# A nanobody against 2-oxo-4-hydroxy-4-carboxy-5-ureidoimidazoline decarboxylase

The surface this nanobody covers is mostly helical. An N-terminal helix presents a pair of aspartates beside a patch of leucine, alanine and tyrosine, and a glutamate-bearing stretch from later in the chain lies alongside. It belongs to the Streptomyces enzyme 2-oxo-4-hydroxy-4-carboxy-5-ureidoimidazoline decarboxylase.

Target sequence: MGLHRFNTLAPDDALAALYSCCGSRRWAERVAAHRPYPDLDALLAASDEACYDLTAAELDEALAEESLSPQPLVGARGPGTLAAHTALRAAHAEYERRFRHVFVICLDGYRDDELLDQVLSGIRTRLGNETDEERSVAADELRRLARGRLARLTASTP

Starting nanobody, 117 residues: QVQLVESGGGLVQPGGSLRLSCAASRSLTGFVAMGWYRQAPGKERESVASHFRGGFTRYADSVKGRFTISRDNAKNTVYLQMNSLKPEDTAVYYCTTYERIEGRQSWGQGTQVTVSS

All the interfaces here are computer models, and every effect on binding is predicted from them rather than measured. Residues are numbered sequentially along each chain, without an antibody numbering scheme.

In the starting model, the binder's CDR2 lays Phe52 across target Leu15, Ala16 and Tyr19, while its Arg53 and Arg58 form salt bridges to target Glu65 and Asp12, respectively. Framework residues Tyr37 and Ser47 hydrogen-bond to the target's aspartates, and CDR1 and CDR3 both reach target Ser20. Each mutant is made from, and compared with, the best design so far, which we call the incumbent.

## G54Y

With G54Y in CDR2, predicted affinity is much lower. The backbone of binder Gly54 hydrogen-bonds to target Tyr19 and Glu65, whereas the tyrosine mutant cannot be placed reliably on the target. There are no new contacts to interpret, but a backbone lying this close probably leaves little room for a ring.

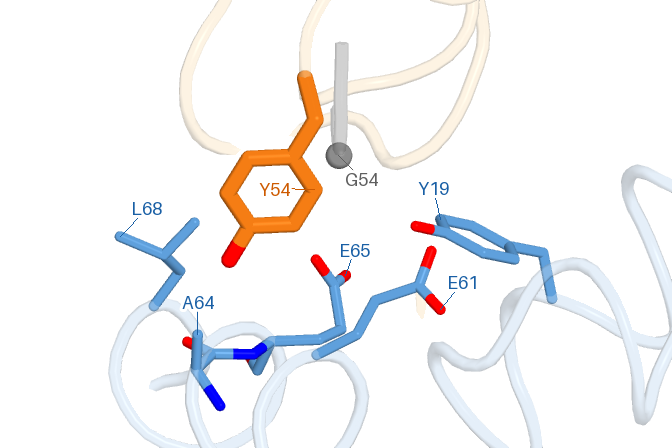
G54Y near target Tyr19, Glu65 and Leu68, with the old side chain gray, the new one orange and target residues blue, as in all the close-ups. In every panel, a dashed line is a polar contact in that particular model; the text goes by what most predictions agree on, which may be fewer bonds.

## G103M

The CDR3 change G103M is predicted to be tolerated, with no real gain. Binder Gly103 only grazes target Ser20 and Leu153, and methionine settles against target Ala17 and Leu153. Meanwhile, binder Arg58 and Arg100 lose their packing against target Asp12 and Arg149, respectively. The gains and losses may cancel, and the incumbent keeps its glycine.

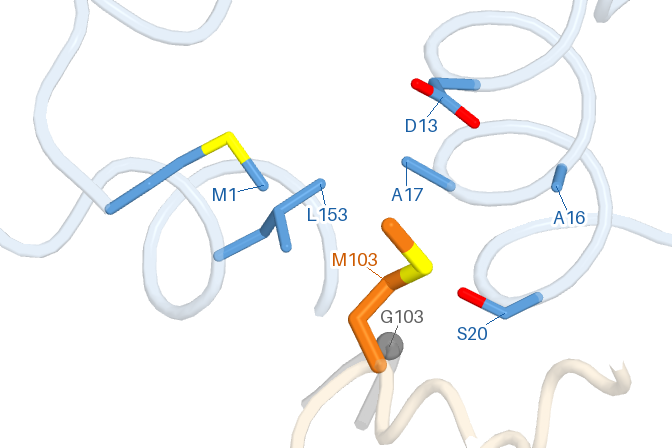
G103M with target Ala17, Ser20 and Leu153 among the surrounding residues.

## F52M

F52M, in CDR2, is predicted to be severely damaging. Methionine reaches the same target residues as phenylalanine, namely Leu15, Ala16 and Tyr19, although the hydrogen bond from binder Ser50 to target Asp12 disappears. The contacts alone hardly account for so large a drop. A flat, rigid ring may cover this patch and brace the neighboring strand better than a flexible chain can.

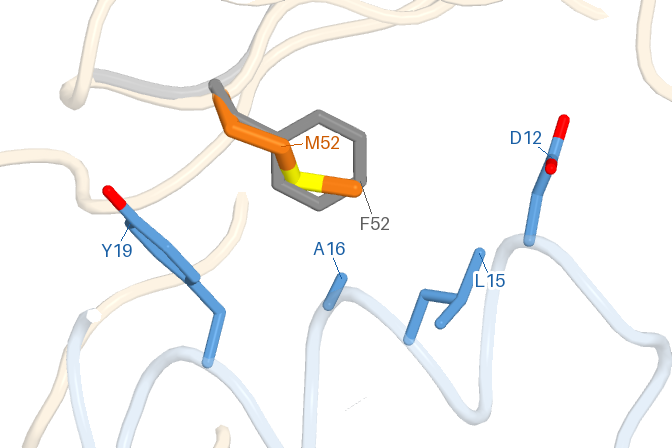
F52M beside target Asp12, Leu15, Ala16 and Tyr19.

## R100F

For R100F in CDR3, predicted affinity is lower. Binder Arg100 forms a salt bridge with target Glu66, hydrogen-bonds to the backbone of target Ser20, and rests against that serine and target Arg149. Phenylalanine removes the positive charge near Arg149 but retains only the packing against Ser20.

Elsewhere, the backbone hydrogen bond to target Tyr19 passes from binder Gly54 to Arg53, binder Ala33 meets target Ala16, and binder Ser47 loses its packing with target Asp12. The arginine's polar interactions seem to be worth more than any relief from charge repulsion.

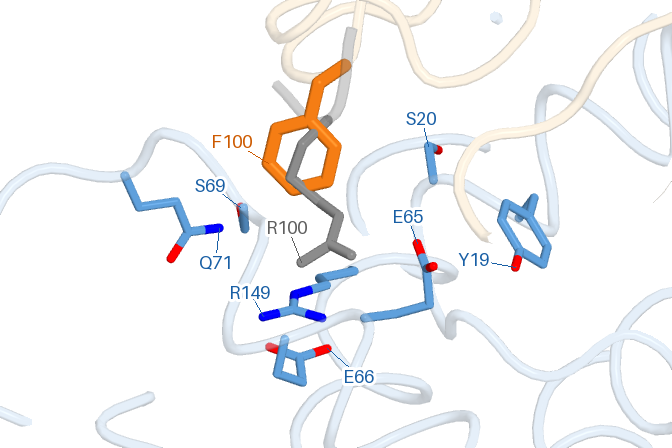
R100F among target Ser20, Glu65, Glu66 and Arg149.

## Y98S

Y98S, also in CDR3, is predicted to be damaging. Binder Tyr98 hydrogen-bonds to target Asp13 and leans on target Ala16. Serine loses the hydrogen bond and scarcely reaches the alanine, and since nothing is gained elsewhere, those losses probably explain the result.

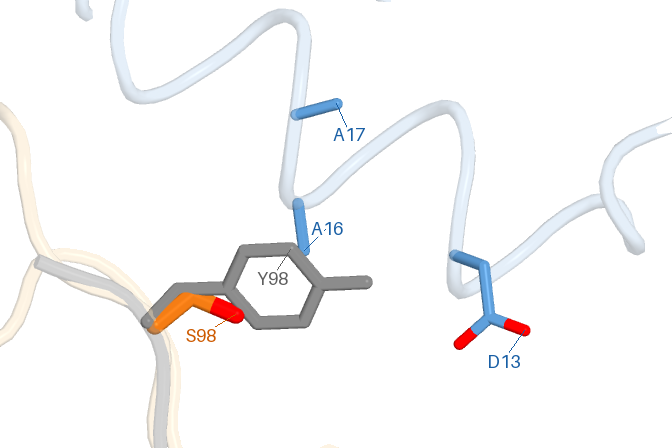
Y98S opposite target Asp13, Ala16 and Ala17.

## F52I

Under F52I, predicted affinity falls far below the incumbent's. Where phenylalanine covers target Leu15, Ala16 and Tyr19, the isoleucine mutant yields no trustworthy arrangement of the complex. Taken with the methionine result, this suggests that hydrophobicity is insufficient at binder position 52 and that the shape of the ring matters.

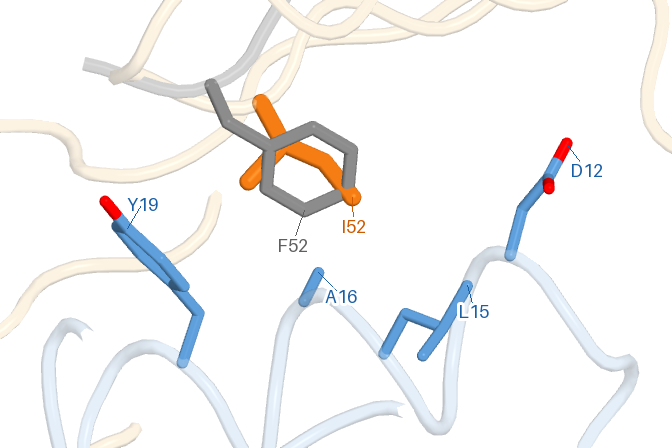
F52I with target Asp12, Leu15, Ala16 and Tyr19.

## R58G

The CDR2 change R58G is predicted to be highly damaging. Binder Arg58 lies along target Asp12 and Leu15 and pairs its charge with the aspartate. Glycine leaves only a marginal contact with Asp12, and binder Ser47 loses its packing there too. Removing the side chain presumably costs both charge pairing and surface coverage, and glycine may also loosen the backbone.

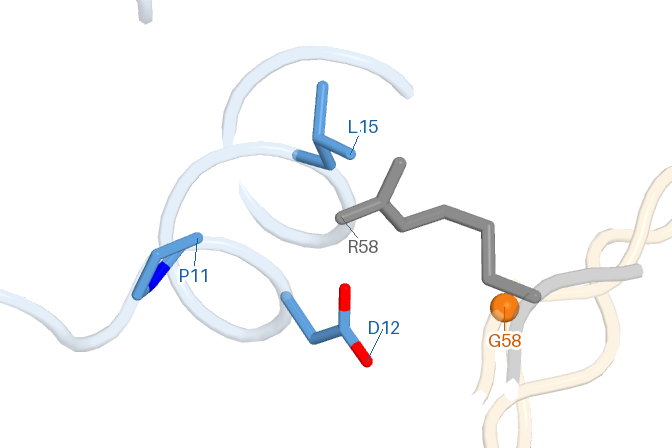
R58G next to target Pro11, Asp12 and Leu15.

## R100Y

R100Y gives a lower predicted affinity. Tyrosine offers target Glu66 a hydrogen bond in place of the salt bridge, and contacts target Ser69 instead of Ser20 and Arg149. Binder Ile101 gains a main-chain hydrogen bond with target Ser20, and binder Ala33 meets target Ala16. Against that, binder Gly54 loses its bond to target Tyr19, and binder Ser47 its packing with target Asp12. Neither aromatic replacement matches arginine, which points to a preference for positive charge beside these glutamates.

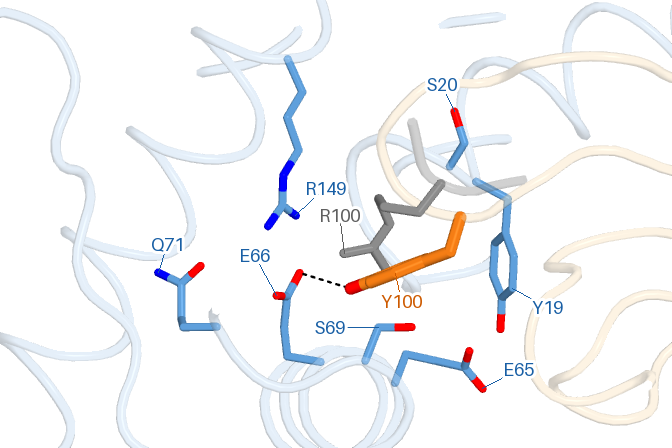
R100Y among target Ser20, Glu66, Ser69 and Arg149.

## A33D

In CDR1, A33D is predicted to be very damaging. Binder Ala33 sits at the edge of contact with target Ala16, and with aspartate there the model finds no dependable binding position. A likely reason is that a carboxylate would have to shed water against a nonpolar spot on an already acidic helix. The starting design remains the incumbent.

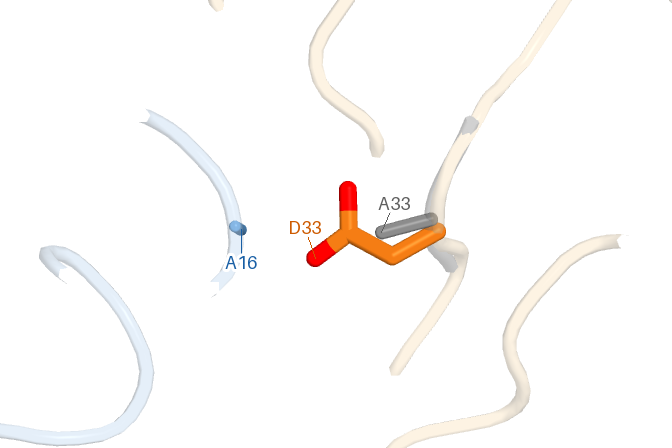
A33D near target Ala16, with the mutant laid onto the earlier design's pose.

## R53S

With R53S in CDR2, predicted affinity is higher, and this mutant becomes the incumbent. Binder Arg53 forms a salt bridge with target Glu65, lies against it and Leu68, and hydrogen-bonds to target Ser69. Serine replaces all this with a hydrogen bond to Glu65.

New packing appears elsewhere, as binder Val32, Ala33 and Tyr98 meet target Tyr19, Ala16 and Asp13, respectively. Binder Gly54 gives up its hydrogen bond to target Tyr19, and binder Arg100 lets go of target Ser20. One reading is that the shorter side chain lets the nanobody sit more snugly on the N-terminal helix, which outweighs the lost salt bridge.

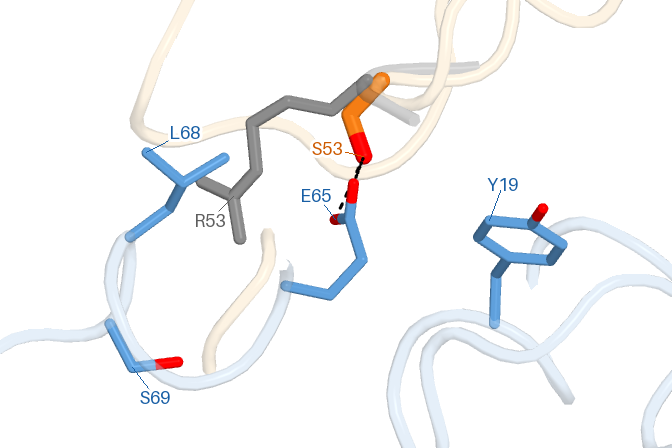
R53S beside target Tyr19, Glu65, Leu68 and Ser69.

## G54Y

G54Y, now made alongside Ser53, is again predicted to be severely damaging. This time the tyrosine can be placed, against target Tyr19 and Arg25, but the glycine's backbone hydrogen bond to target Glu65 is gone. The same result in both backgrounds suggests that the loop depends on the close approach or backbone geometry that glycine allows.

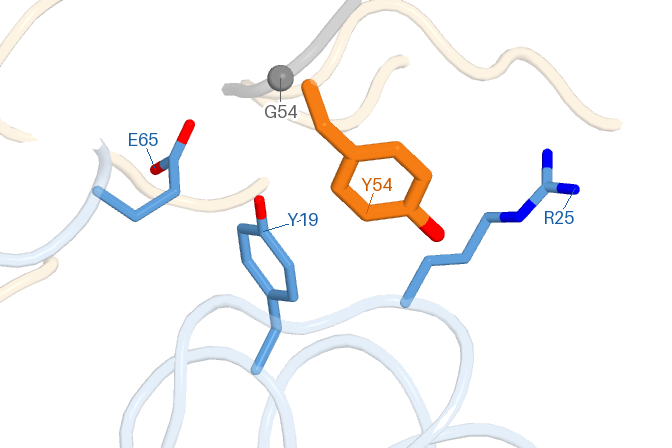
G54Y with target Tyr19, Arg25 and Glu65.

## V32I

The CDR1 change V32I leaves predicted affinity essentially unchanged. Isoleucine preserves the valine's contacts with target Tyr19 and Ser20 and extends to target Glu65, while binder Ala33 loses its packing with target Ala16. This looks like an even trade, and the change is not carried forward.

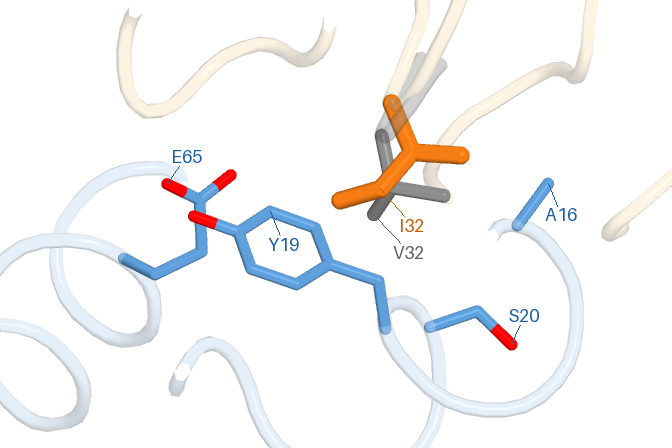
V32I near target Ala16, Tyr19, Ser20 and Glu65.

## E99L

E99L in CDR3 is predicted to be tolerated, without advantage. Glutamate and leucine alike only skim target Ser20, so the side chain probably lies too far from the surface for its chemistry to count. The incumbent retains Glu99.

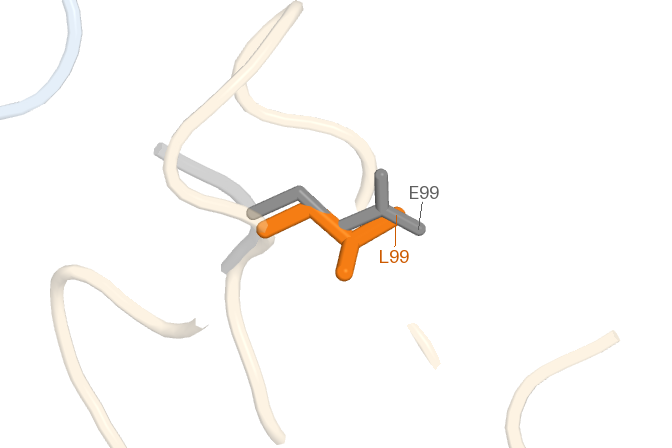
E99L, with no target residue close enough to be drawn.

## R58Y

For R58Y, predicted affinity is roughly level with the incumbent's. Tyrosine gives up the salt bridge and packing with target Asp12, but stays against target Leu15 and hydrogen-bonds to target Arg25 and Glu29. Binder Val32 and Ala33 lose their packing with target Tyr19 and Ala16.

Set beside the glycine mutant, this implies that the charge at position 58 is replaceable if a large side chain still covers the leucine and finds polar partners. Arg58 stays in the incumbent.

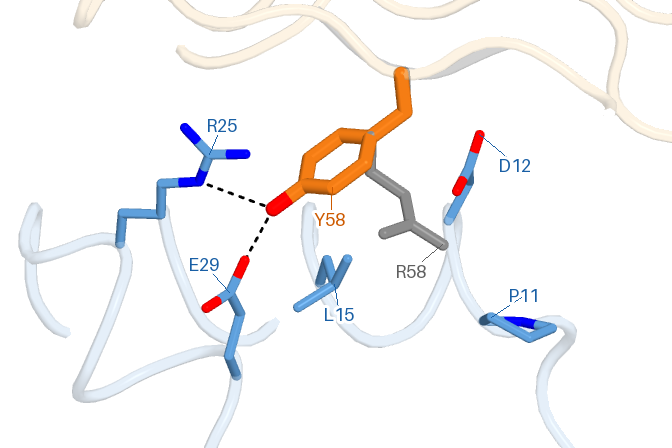
R58Y among target Asp12, Leu15, Arg25 and Glu29.

## Y98T

Y98T is predicted to be advantageous and joins R53S in the incumbent. Threonine surrenders the tyrosine's hydrogen bond and packing with target Asp13 but holds on to target Ala16, and binder Gln105 now hydrogen-bonds to the aspartate.

Serine at this position neither keeps the packing nor brings in Gln105. Threonine's extra methyl group may preserve the nonpolar contact while the missing ring makes room for the glutamine. The serine mutant still carries Arg53, however, so the methyl need not be the whole difference.

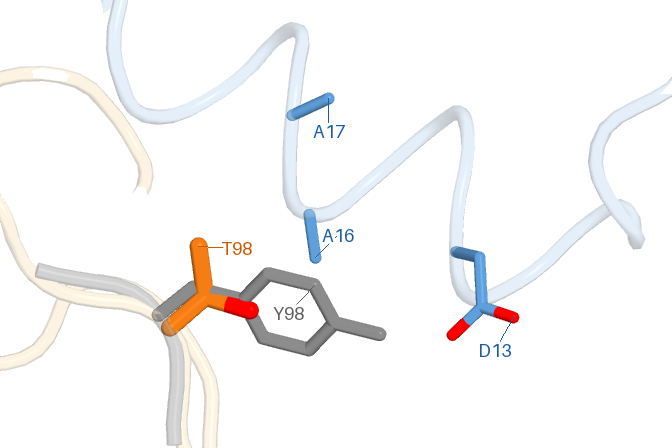
Y98T opposite target Asp13, Ala16 and Ala17.

## The resulting design

The best design overall is R53S+Y98T. Its predicted affinity is much higher than the starting nanobody's, and its interface is modelled with confidence.

Final sequence: QVQLVESGGGLVQPGGSLRLSCAASRSLTGFVAMGWYRQAPGKERESVASHFSGGFTRYADSVKGRFTISRDNAKNTVYLQMNSLKPEDTAVYYCTTTERIEGRQSWGQGTQVTVSS

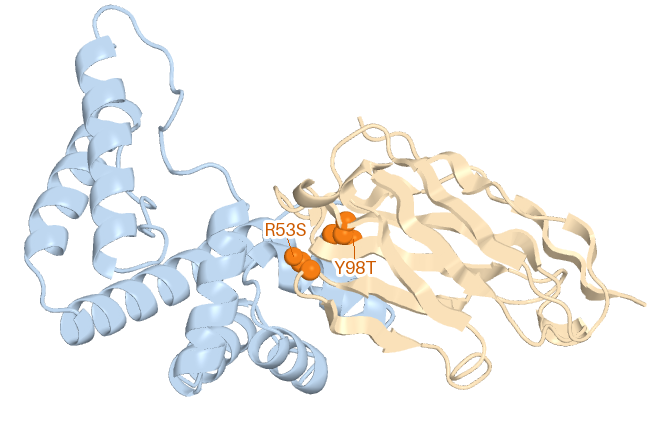
The whole final complex, with the target pale blue, the binder pale orange and the side chains of R53S+Y98T as orange spheres.

## What this target wants from a binder

The predictions favor an interface built around the binder's CDR2, with a phenylalanine ring at 52 over target Leu15, Ala16 and Tyr19, and glycine at 54. Position 58 appears to need a large side chain that covers target Leu15 and ends in a polar group, as arginine and tyrosine both do. At 100, arginine is preferred to either aromatic tried, and in the final model it pairs with target Glu65 rather than Glu66.

Smaller residues are favored at binder positions 53, where serine hydrogen-bonds to target Glu65, and 98, where threonine rests on target Ala16. Neutral polar groups surround the target's aspartates, with binder Ser47 and Ser50 at Asp12 and binder Tyr37 and Gln105 at Asp13, although no mutant tests these directly.

The predictions argue against methionine or isoleucine at 52, bulk at 54, an acid at 33, removing the side chain at 58 and, at least alongside Arg53, serine at 98. Added hydrophobic surface at 32, 99 or 103 is predicted to be tolerated but brings no clear benefit.